Tuning an antibody against a Flavobacteriales restriction endonuclease

The starting design is an antibody Fv that sits mainly against a helix of its target, a restriction endonuclease from Flavobacteriales. All structures and outcomes here are computed predictions, and none has been confirmed by experiment.

Target: MIQTIENPETVKELLESIVTHLENRGYENIKADHPDYETPTKFIQQNDESELIPDVTARRNGSKYYFEIAQKTDKKDELVSKWKLLATMAHIKNSQFKVFVPHGSMQFTRRILKQNNIDAGVVSI

Starting design: VH: EVQLVESGGDLVKPGGSLKLSCAASGFIIRFFSMSWVRQTPDKRLEWVATILPLEDDTYYPDTVKGRFTISRDNAKNTLYLQMSSLKSEDTAMYYCTRTDNKKSLKGLVFVYWGQGTSVTVSS VL: NIMMTQSPSSLAVSAGEKVTMNCKSSQSVFNSRKKINALAWYQQKPGQSPKLLIYWASTRASGVPDRFTGSGSGTDFTLTISSVQTEDLAVYYCHQSLSFSDVTFGGGTKLEIK

This is the structural model for those sequences.
Amino acid sequence: MIQTIENPETVKELLESIVTHLENRGYENIKADHPDYETPTKFIQQNDESELIPDVTARRNGSKYYFEIAQKTDKKDELVSKWKLLATMAHIKNSQFKVFVPHGSMQFTRRILKQNNIDAGVVSI
Amino acid sequence: EVQLVESGGDLVKPGGSLKLSCAASGFIIRFFSMSWVRQTPDKRLEWVATILPLEDDTYYPDTVKGRFTISRDNAKNTLYLQMSSLKSEDTAMYYCTRTDNKKSLKGLVFVYWGQGTSVTVSS
Amino acid sequence: NIMMTQSPSSLAVSAGEKVTMNCKSSQSVFNSRKKINALAWYQQKPGQSPKLLIYWASTRASGVPDRFTGSGSGTDFTLTISSVQTEDLAVYYCHQSLSFSDVTFGGGTKLEIK
């Protein structure tokens, strides 16, 4: 998870609302990086063994989808690496990588996606 | 400390319009399903409108579809019900309600209720 | 739309008595994906807003006394008050919410205390 949100309790509430939103849209097997949910499958980077955990994963019509909360960050390289991986995994699984964008982060998010050729759906929240 | 305070109820003539407000505090309104439920003079409860979290999908029963619009202003943390083409059968106490996102309360369960605002549609 | 029928429409009992009231839906309100019955009970005391008592047919909401018990499945549901208290004077509504576009309430059961 990218640490761009100031209040951890607000991040937890947003994750809860994303899970509810996905349930309302027919997603199943929803996992979230949140204490009350099953943790999404981790990815281990080969070069330094660091862990990448998607904010949310879910399944719909047999396909696995990946979801992230977009926050402005000065750690852009880490964000780009994570989002490239998730977009690639979504493509392999014939699904989508989607980014939930809070108010005020849209320009940042679209710039990252465009400059790095990352295929992602964008959901304004 | 969840609080919901409705306002804007009034006496209006048939065919008129009215906008109800629900000021929310203690939570971020965009994160929850919010609904309007009305209670008619004979004490029957009737669901009127729902707006879903985040992407603002909306749902209405046929009795109000096309006449009522639910919306929210996230900056003001306020829910609205815009009513138009009002009829005498729209006379009711209008309640603002919120669901919960906890796993045990999934679905459209009206967990929190405001005190209501009264709408009378009469010639 | 799923029609909800409550019975009786009213009843009066003495404090301490057991009360049973019924709610029947015209179609099953069982959600097979979530494995829950999308059925809730609300209490509305005179001059007050409705208050959630029971959700998923049988789960008590926070702060609800354990004398209130919900049961049933599919189309037939029951609210039981094991020993009625004077503060239980209210109208009780059942409510189904199987889908976002079809949310309906029963007509209510008025409980009076002799």
């Amino acid at each position: 998870m990218i640490q761009t949100i100031e209040n951890p309790e607000t991040v937890k509430e947003l994750l809860e609302s994303i899970v509810t939103h996905l349930e309302n849209r027919g997603y199943e097997n929803i996992k979230a990086d949140h204490p009350d949910y099953e943790t999404p499958t981790k990815f281990i980077q080969q070069n330094d063994e660091s862990e990448l955990i998607p904010d949310v994963t879910a399944r719909r019509n047999g396909s696995k989808y990946y979801f992230e909360i977009a926050q402005k960050t000065d750690k852009k390289d880490e964000l780009v690496s994570k989002w490239k991986l998730l977009a690639t995994m979504a493509h392999i699984k014939n699904s989508q990588f989607k980014v939930f964008v809070p108010h005020g982060s849209m320009q940042f998010t679209r710039r990252i996606l465009k400059q790095n050729n990352i295929d992602a759906g964008v959901v304004s929240i | 400390e969840v609080q919901l305070v409705e306002s804007g109820g009034d006496l209006v003539k048939p065919g008129g319009s009215l906008k109800l407000s629900c000021a929310a505090s203690g939570f971020i309104i965009r994160f929850f399903s919010m609904s309007w439920v009305r209670q008619t003079p004979d004490k029957r409860l009737e669901w009127v409108a729902t707006i879903l979290p985040l992407e603002d999908d909306t749902y209405y029963p046929d009795t109000v579809k096309g006449r009522f619009t639910i919306s929210r202003d996230n900056a003001k943390n306020t829910l609205y019900l815009q009513m138009s083409s009002l009829k005498s059968e729209d006379t009711a106490m209008y309640y603002c309600t919120r669901t919960d996102n906890k796993k045990s309360l999934k679905g459209l369960v009206f967990v929190y209720w405001g005190q209501g605002t009264s709408v009378t549609v009469s010639s | 739309n799923i029609m909800m029928t409550q019975s009786p429409s009213s009843l009066a009992v003495s404090a301490g008595e057991k009360v049973t009231m019924n709610c029947k839906s015209s179609q099953s309100v069982f959600n097979s994906r979530k494995k829950i019955n999308a059925l809730a009970w609300y209490q509305q005391k005179p001059g007050q807003s409705p208050k959630l008592l029971i959700y998923w047919a049988s789960t008590r909401a926070s702060g609800v006394p354990d004398r209130f018990t919900g049961s049933g499945s599919g189309t037939d549901f029951t609210l039981t008050i094991s020993s009625v208290q004077t503060e239980d004077l209210a109208v009780y509504y059942c409510h189904q919410s199987l889908s976002f576009s079809d949310v309906t309430f029963g007509g209510g059961t008025k409980l009076e205390i002799k």

Binder residues are marked HC (heavy chain) or LC (light chain) and numbered sequentially along each chain. HC F31 lies against target E13, L14 and S17, while HC N101 hydrogen-bonds to target T20. HC L54 nestles among target I18, H21 and I125, and HC L52 and LC F100 meet target N24. Salt bridges join HC E55 and D57 to target R25, HC K106 to target E23, and LC R33 to target E28.

HC L54, in CDR-H2, touches target I18, H21 and I125. Does L to N at position 54 make a better binder? No, it is predicted to make a far worse one. The variant cannot be placed reliably on the target. A polar amide probably suits the two target isoleucines poorly.

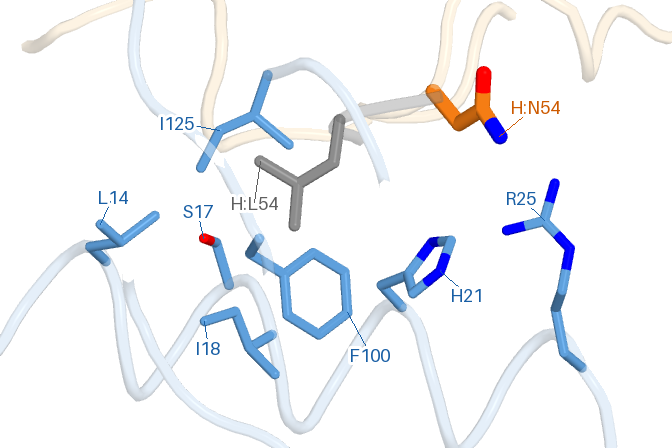
HC L to N at position 54, overlaid on the earlier pose, with the old side chain gray, the new one orange, and target residues including I18, H21 and I125 blue. Throughout, dashed lines are the polar contacts of just the one model drawn; the text counts only contacts that most of the models share.

HC L52 rests on target N24, and HC L54 on target I18, H21 and I125. Are L to F at position 52 and L to I at position 54 tolerated together? No, predicted affinity is lost. HC F52 adds target T20 and HC I54 adds target S17 and F100, but the pose shifts. HC R30 loses target S124 and I125, and HC F31 loses target S17. The new shapes may displace useful contacts, though neither change can be blamed alone.

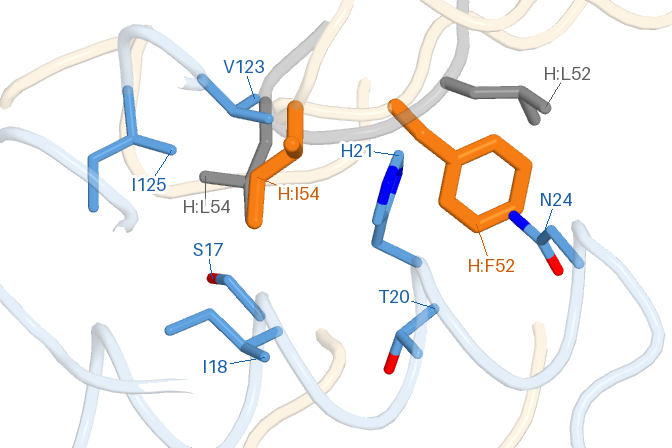
HC L to F at position 52 and L to I at position 54, with target I18, T20, H21, N24 and I125.

Neither HC F32, in CDR-H1, nor HC D56, in CDR-H2, touches the target steadily. Where does F to Y at position 32 with D to N at position 56 belong: stronger, weaker or unchanged? It is predicted stronger, and becomes the baseline. HC Y32 touches and hydrogen-bonds to target E13, while HC N56 finds no steady partner and HC E55 loses its packing against target R25. The new hydroxyl is a plausible cause, but the two changes are not separated.

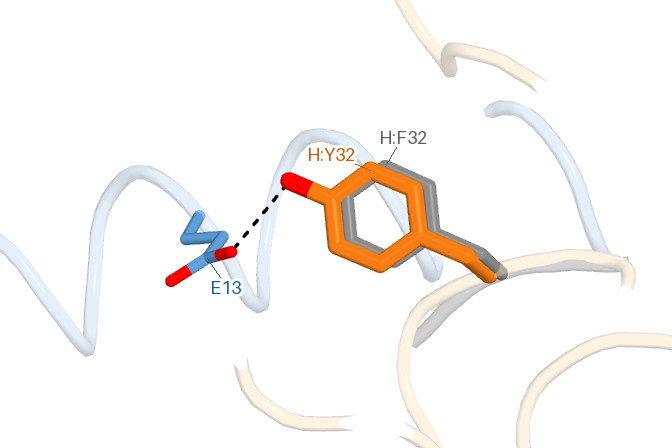
HC F to Y at position 32, with target E13.

In this baseline HC K102, in CDR-H3, forms a salt bridge with target E16. Does K to S at position 102 improve the binder? No, modelled binding is weaker. Serine only grazes target E16 and Y37, and presumably lacks the reach and charge to hold the glutamate.

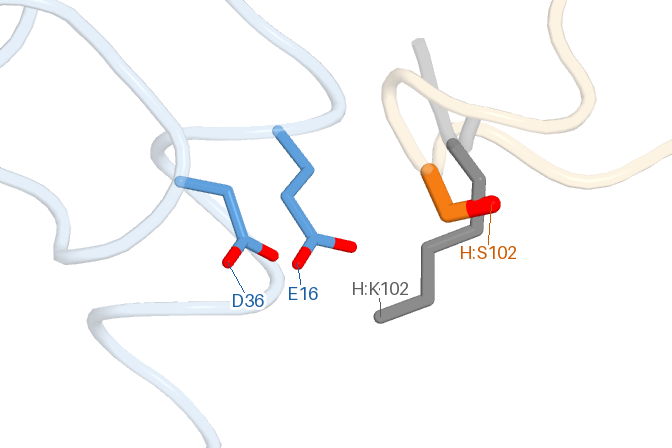
HC K to S at position 102, with target E16 and D36.

HC K106, in CDR-H3, now has no steady target contact, and neither does LC A57, in CDR-L2. Are HC K to R at position 106 and LC A to G at position 57 tolerated? Yes, with predicted affinity about unchanged, so the baseline stays. HC R106 lies against target T20 and pairs with target E23, while LC G57 has no steady partner. The added contacts bring no evident benefit.

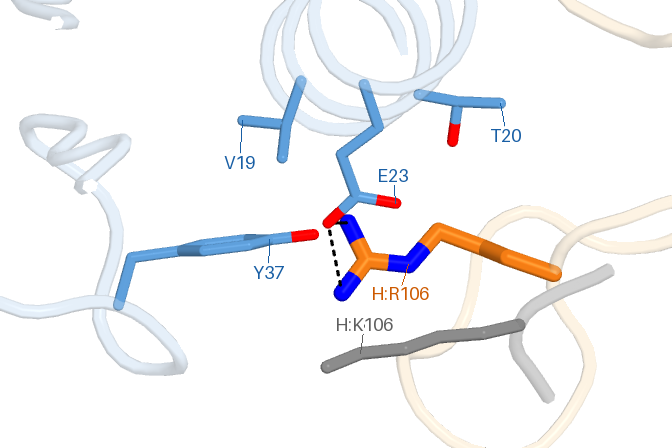
HC K to R at position 106, with target T20 and E23.

HC Y32 hydrogen-bonds to target E13. Is Y to T at position 32 stronger, weaker or no different? It is predicted to be far weaker, with no dependable placement on the target. Threonine keeps a hydroxyl but is probably too short to deliver it to the glutamate.

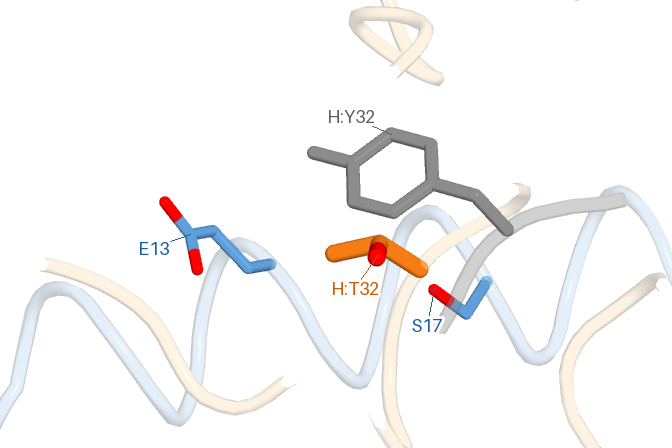
HC Y to T at position 32, with target E13 and S17.

HC Y32 also leans against target E13. Does Y to W at position 32 make a better binder? No, a far worse one is predicted, and its pose is uncertain. An aromatic ring alone seems insufficient, since tryptophan is bulkier and carries its hydrogen-bond donor elsewhere.

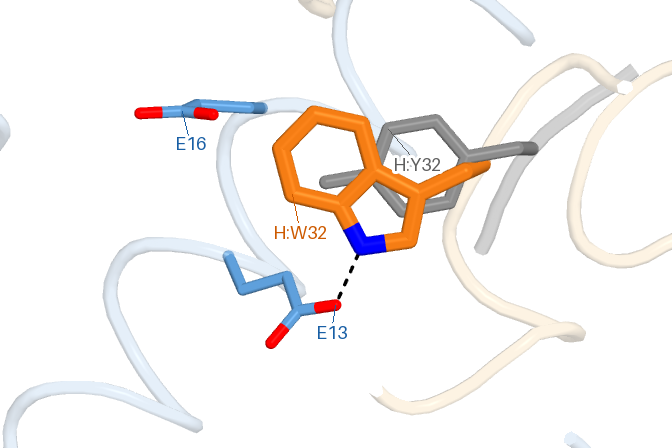
HC Y to W at position 32, with target E13 and E16.

HC L52 rests on target N24. Is L to R at position 52 tolerated without loss of affinity? No, computed affinity falls sharply. No trustworthy pose emerges, but a long, charged side chain may be hard to accommodate near target R25.

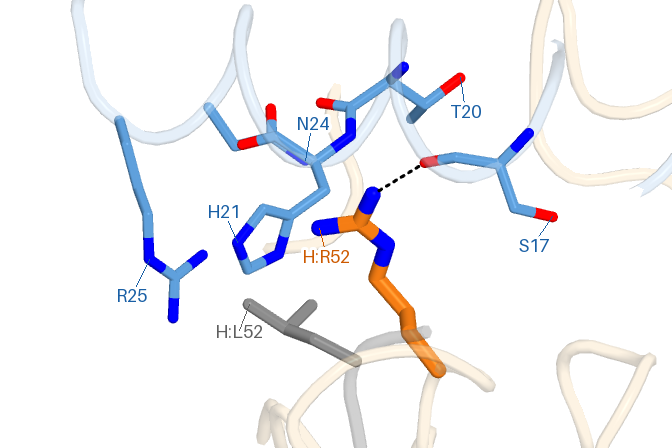
HC L to R at position 52, with target H21, N24 and R25.

HC L54 now touches target S17, I18, H21 and I125, and LC R33 touches target E28. How does HC L to W at position 54 with LC R to H at position 33 sort: stronger, weaker or unchanged? The prediction is weaker. Tryptophan adds target L14 and F100 and a hydrogen bond to target S17, and HC F31 and N101 gain contacts too, but LC H33 only brushes target E28. Crowding or the lost positive charge could outweigh these gains, and the contacts do not settle which.

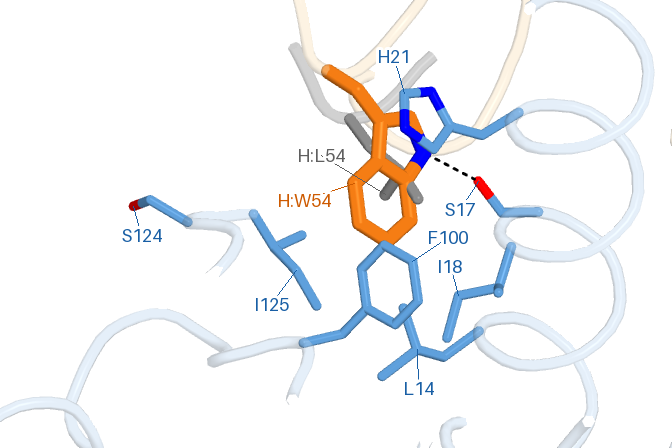
HC L to W at position 54, with target L14, S17, I18, H21, F100 and I125.

HC L52 still meets target N24. Does L to V at position 52 improve the binder? No, it is expected to bind more weakly. Valine has no steady target contact, probably because it is too short.

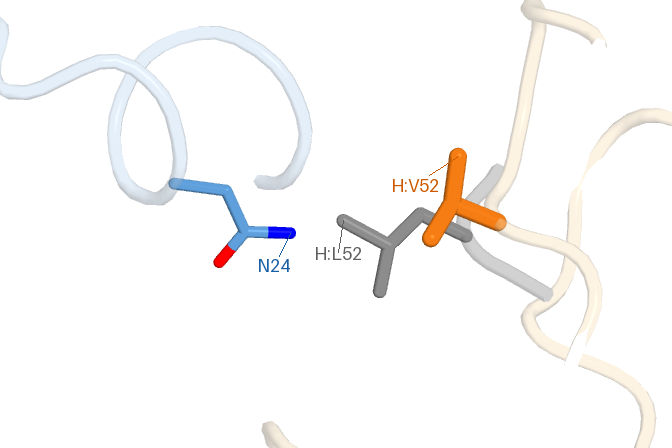
HC L to V at position 52, with target N24.

HC E55, in CDR-H2, touches target H21 and V123 and forms a salt bridge with target R25. Is E to V at position 55 tolerated? Yes, and predicted affinity even improves, making this the baseline. Valine keeps only target H21, while HC P53 gains contact with target T20. With HC D57 already serving target R25, a second, partly buried carboxylate may have cost more than it returned.

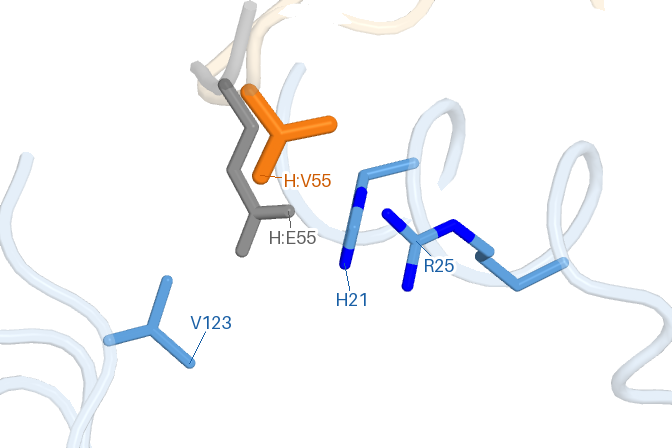
HC E to V at position 55, with target H21, R25 and V123.

HC P53, in CDR-H2, now lies against target T20. Does P to N at position 53 count as stronger, weaker or unchanged? It is modelled as stronger, and joins the baseline. Asparagine hydrogen-bonds to both the backbone and side chain of target S17, while HC I28 gains target Q3 and HC N101 gains target S17. The amide likely supplies bonds that proline cannot, and a freer backbone may help.

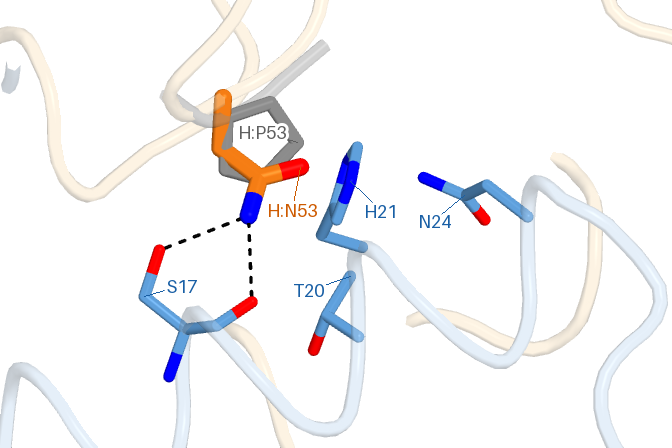
HC P to N at position 53, with target S17 and T20.

HC L52 now only skims target N24. Does L to D at position 52 make a better binder? No, predicted binding is far weaker. Aspartate forms a salt bridge with target R25, and HC I28 loses target Q3. These contacts hardly explain so large a drop, though stripping water from the charge may be costly.

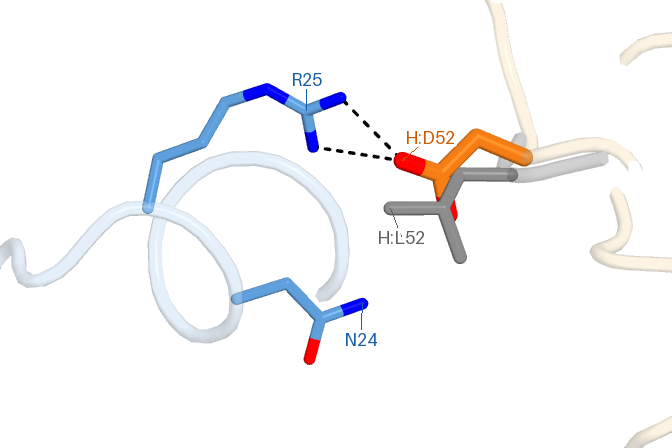
HC L to D at position 52, with target N24 and R25.

LC R33, in CDR-L1, pairs with target E28 and hydrogen-bonds to the backbone of target E23. Is R to K at position 33 tolerated? Yes, computed affinity is about the same, and the baseline keeps arginine. Lysine loses the backbone bond but lies against target E28 and keeps that salt bridge, suggesting that positive charge is what matters.

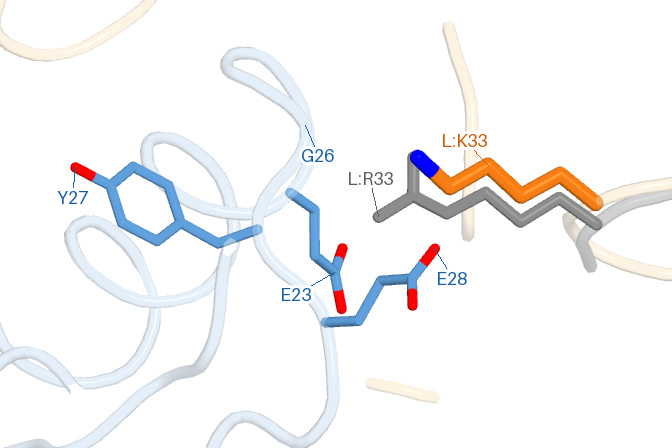
LC R to K at position 33, with target E23 and E28.

HC D57, in CDR-H2, forms a salt bridge with target R25. Is D to F at position 57 stronger, weaker or no different? It is predicted far weaker, and cannot be positioned reliably. With valine at HC position 55, this change probably leaves target R25 without an acidic partner.

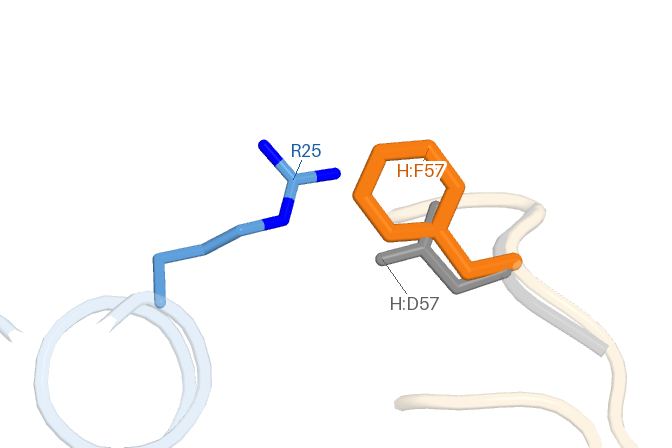
HC D to F at position 57, overlaid on the earlier pose, with target R25.

The best design is predicted to bind far better than the start. It carries four HC changes: F to Y at position 32, P to N at position 53, E to V at position 55 and D to N at position 56.

Final design: VH: EVQLVESGGDLVKPGGSLKLSCAASGFIIRFYSMSWVRQTPDKRLEWVATILNLVNDTYYPDTVKGRFTISRDNAKNTLYLQMSSLKSEDTAMYYCTRTDNKKSLKGLVFVYWGQGTSVTVSS VL: NIMMTQSPSSLAVSAGEKVTMNCKSSQSVFNSRKKINALAWYQQKPGQSPKLLIYWASTRASGVPDRFTGSGSGTDFTLTISSVQTEDLAVYYCHQSLSFSDVTFGGGTKLEIK

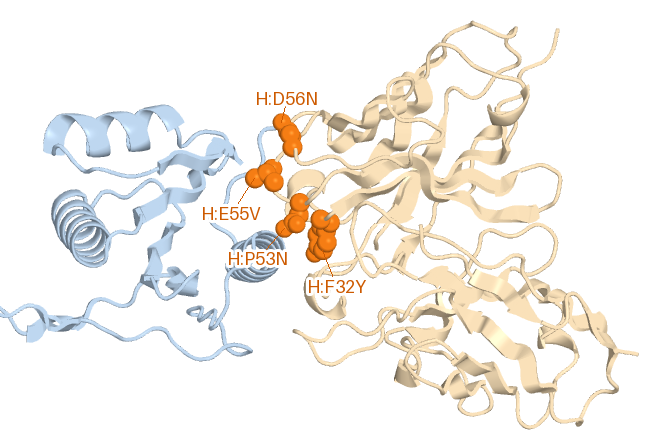
The final complex, with the target pale blue, the binder pale orange, and side chains that differ from the start as orange spheres.

The predictions favor a compact hydrophobic center in CDR-H2: leucine at HC 54 against target I18 and I125, valine at HC 55 against target H21, and leucine at HC 52 near target N24. Around it they favor well-matched polar partners: tyrosine at HC 32 for target E13, asparagine at HC 53 for target S17, aspartate at HC 57 for target R25, lysine at HC 102 for target E16, and arginine or lysine at LC 33 for target E28. HC F31 and N101 also line the helix, though no variant tests them.

The predictions disfavor charge or a shorter side chain at HC 52, a small polar residue at HC 54, threonine or tryptophan at HC 32, and giving up the salt bridges at HC 57 and 102. Aromatics at HC 52 and 54 also fare poorly, though each appears only alongside another change. On this surface, fit appears to matter more than added contacts.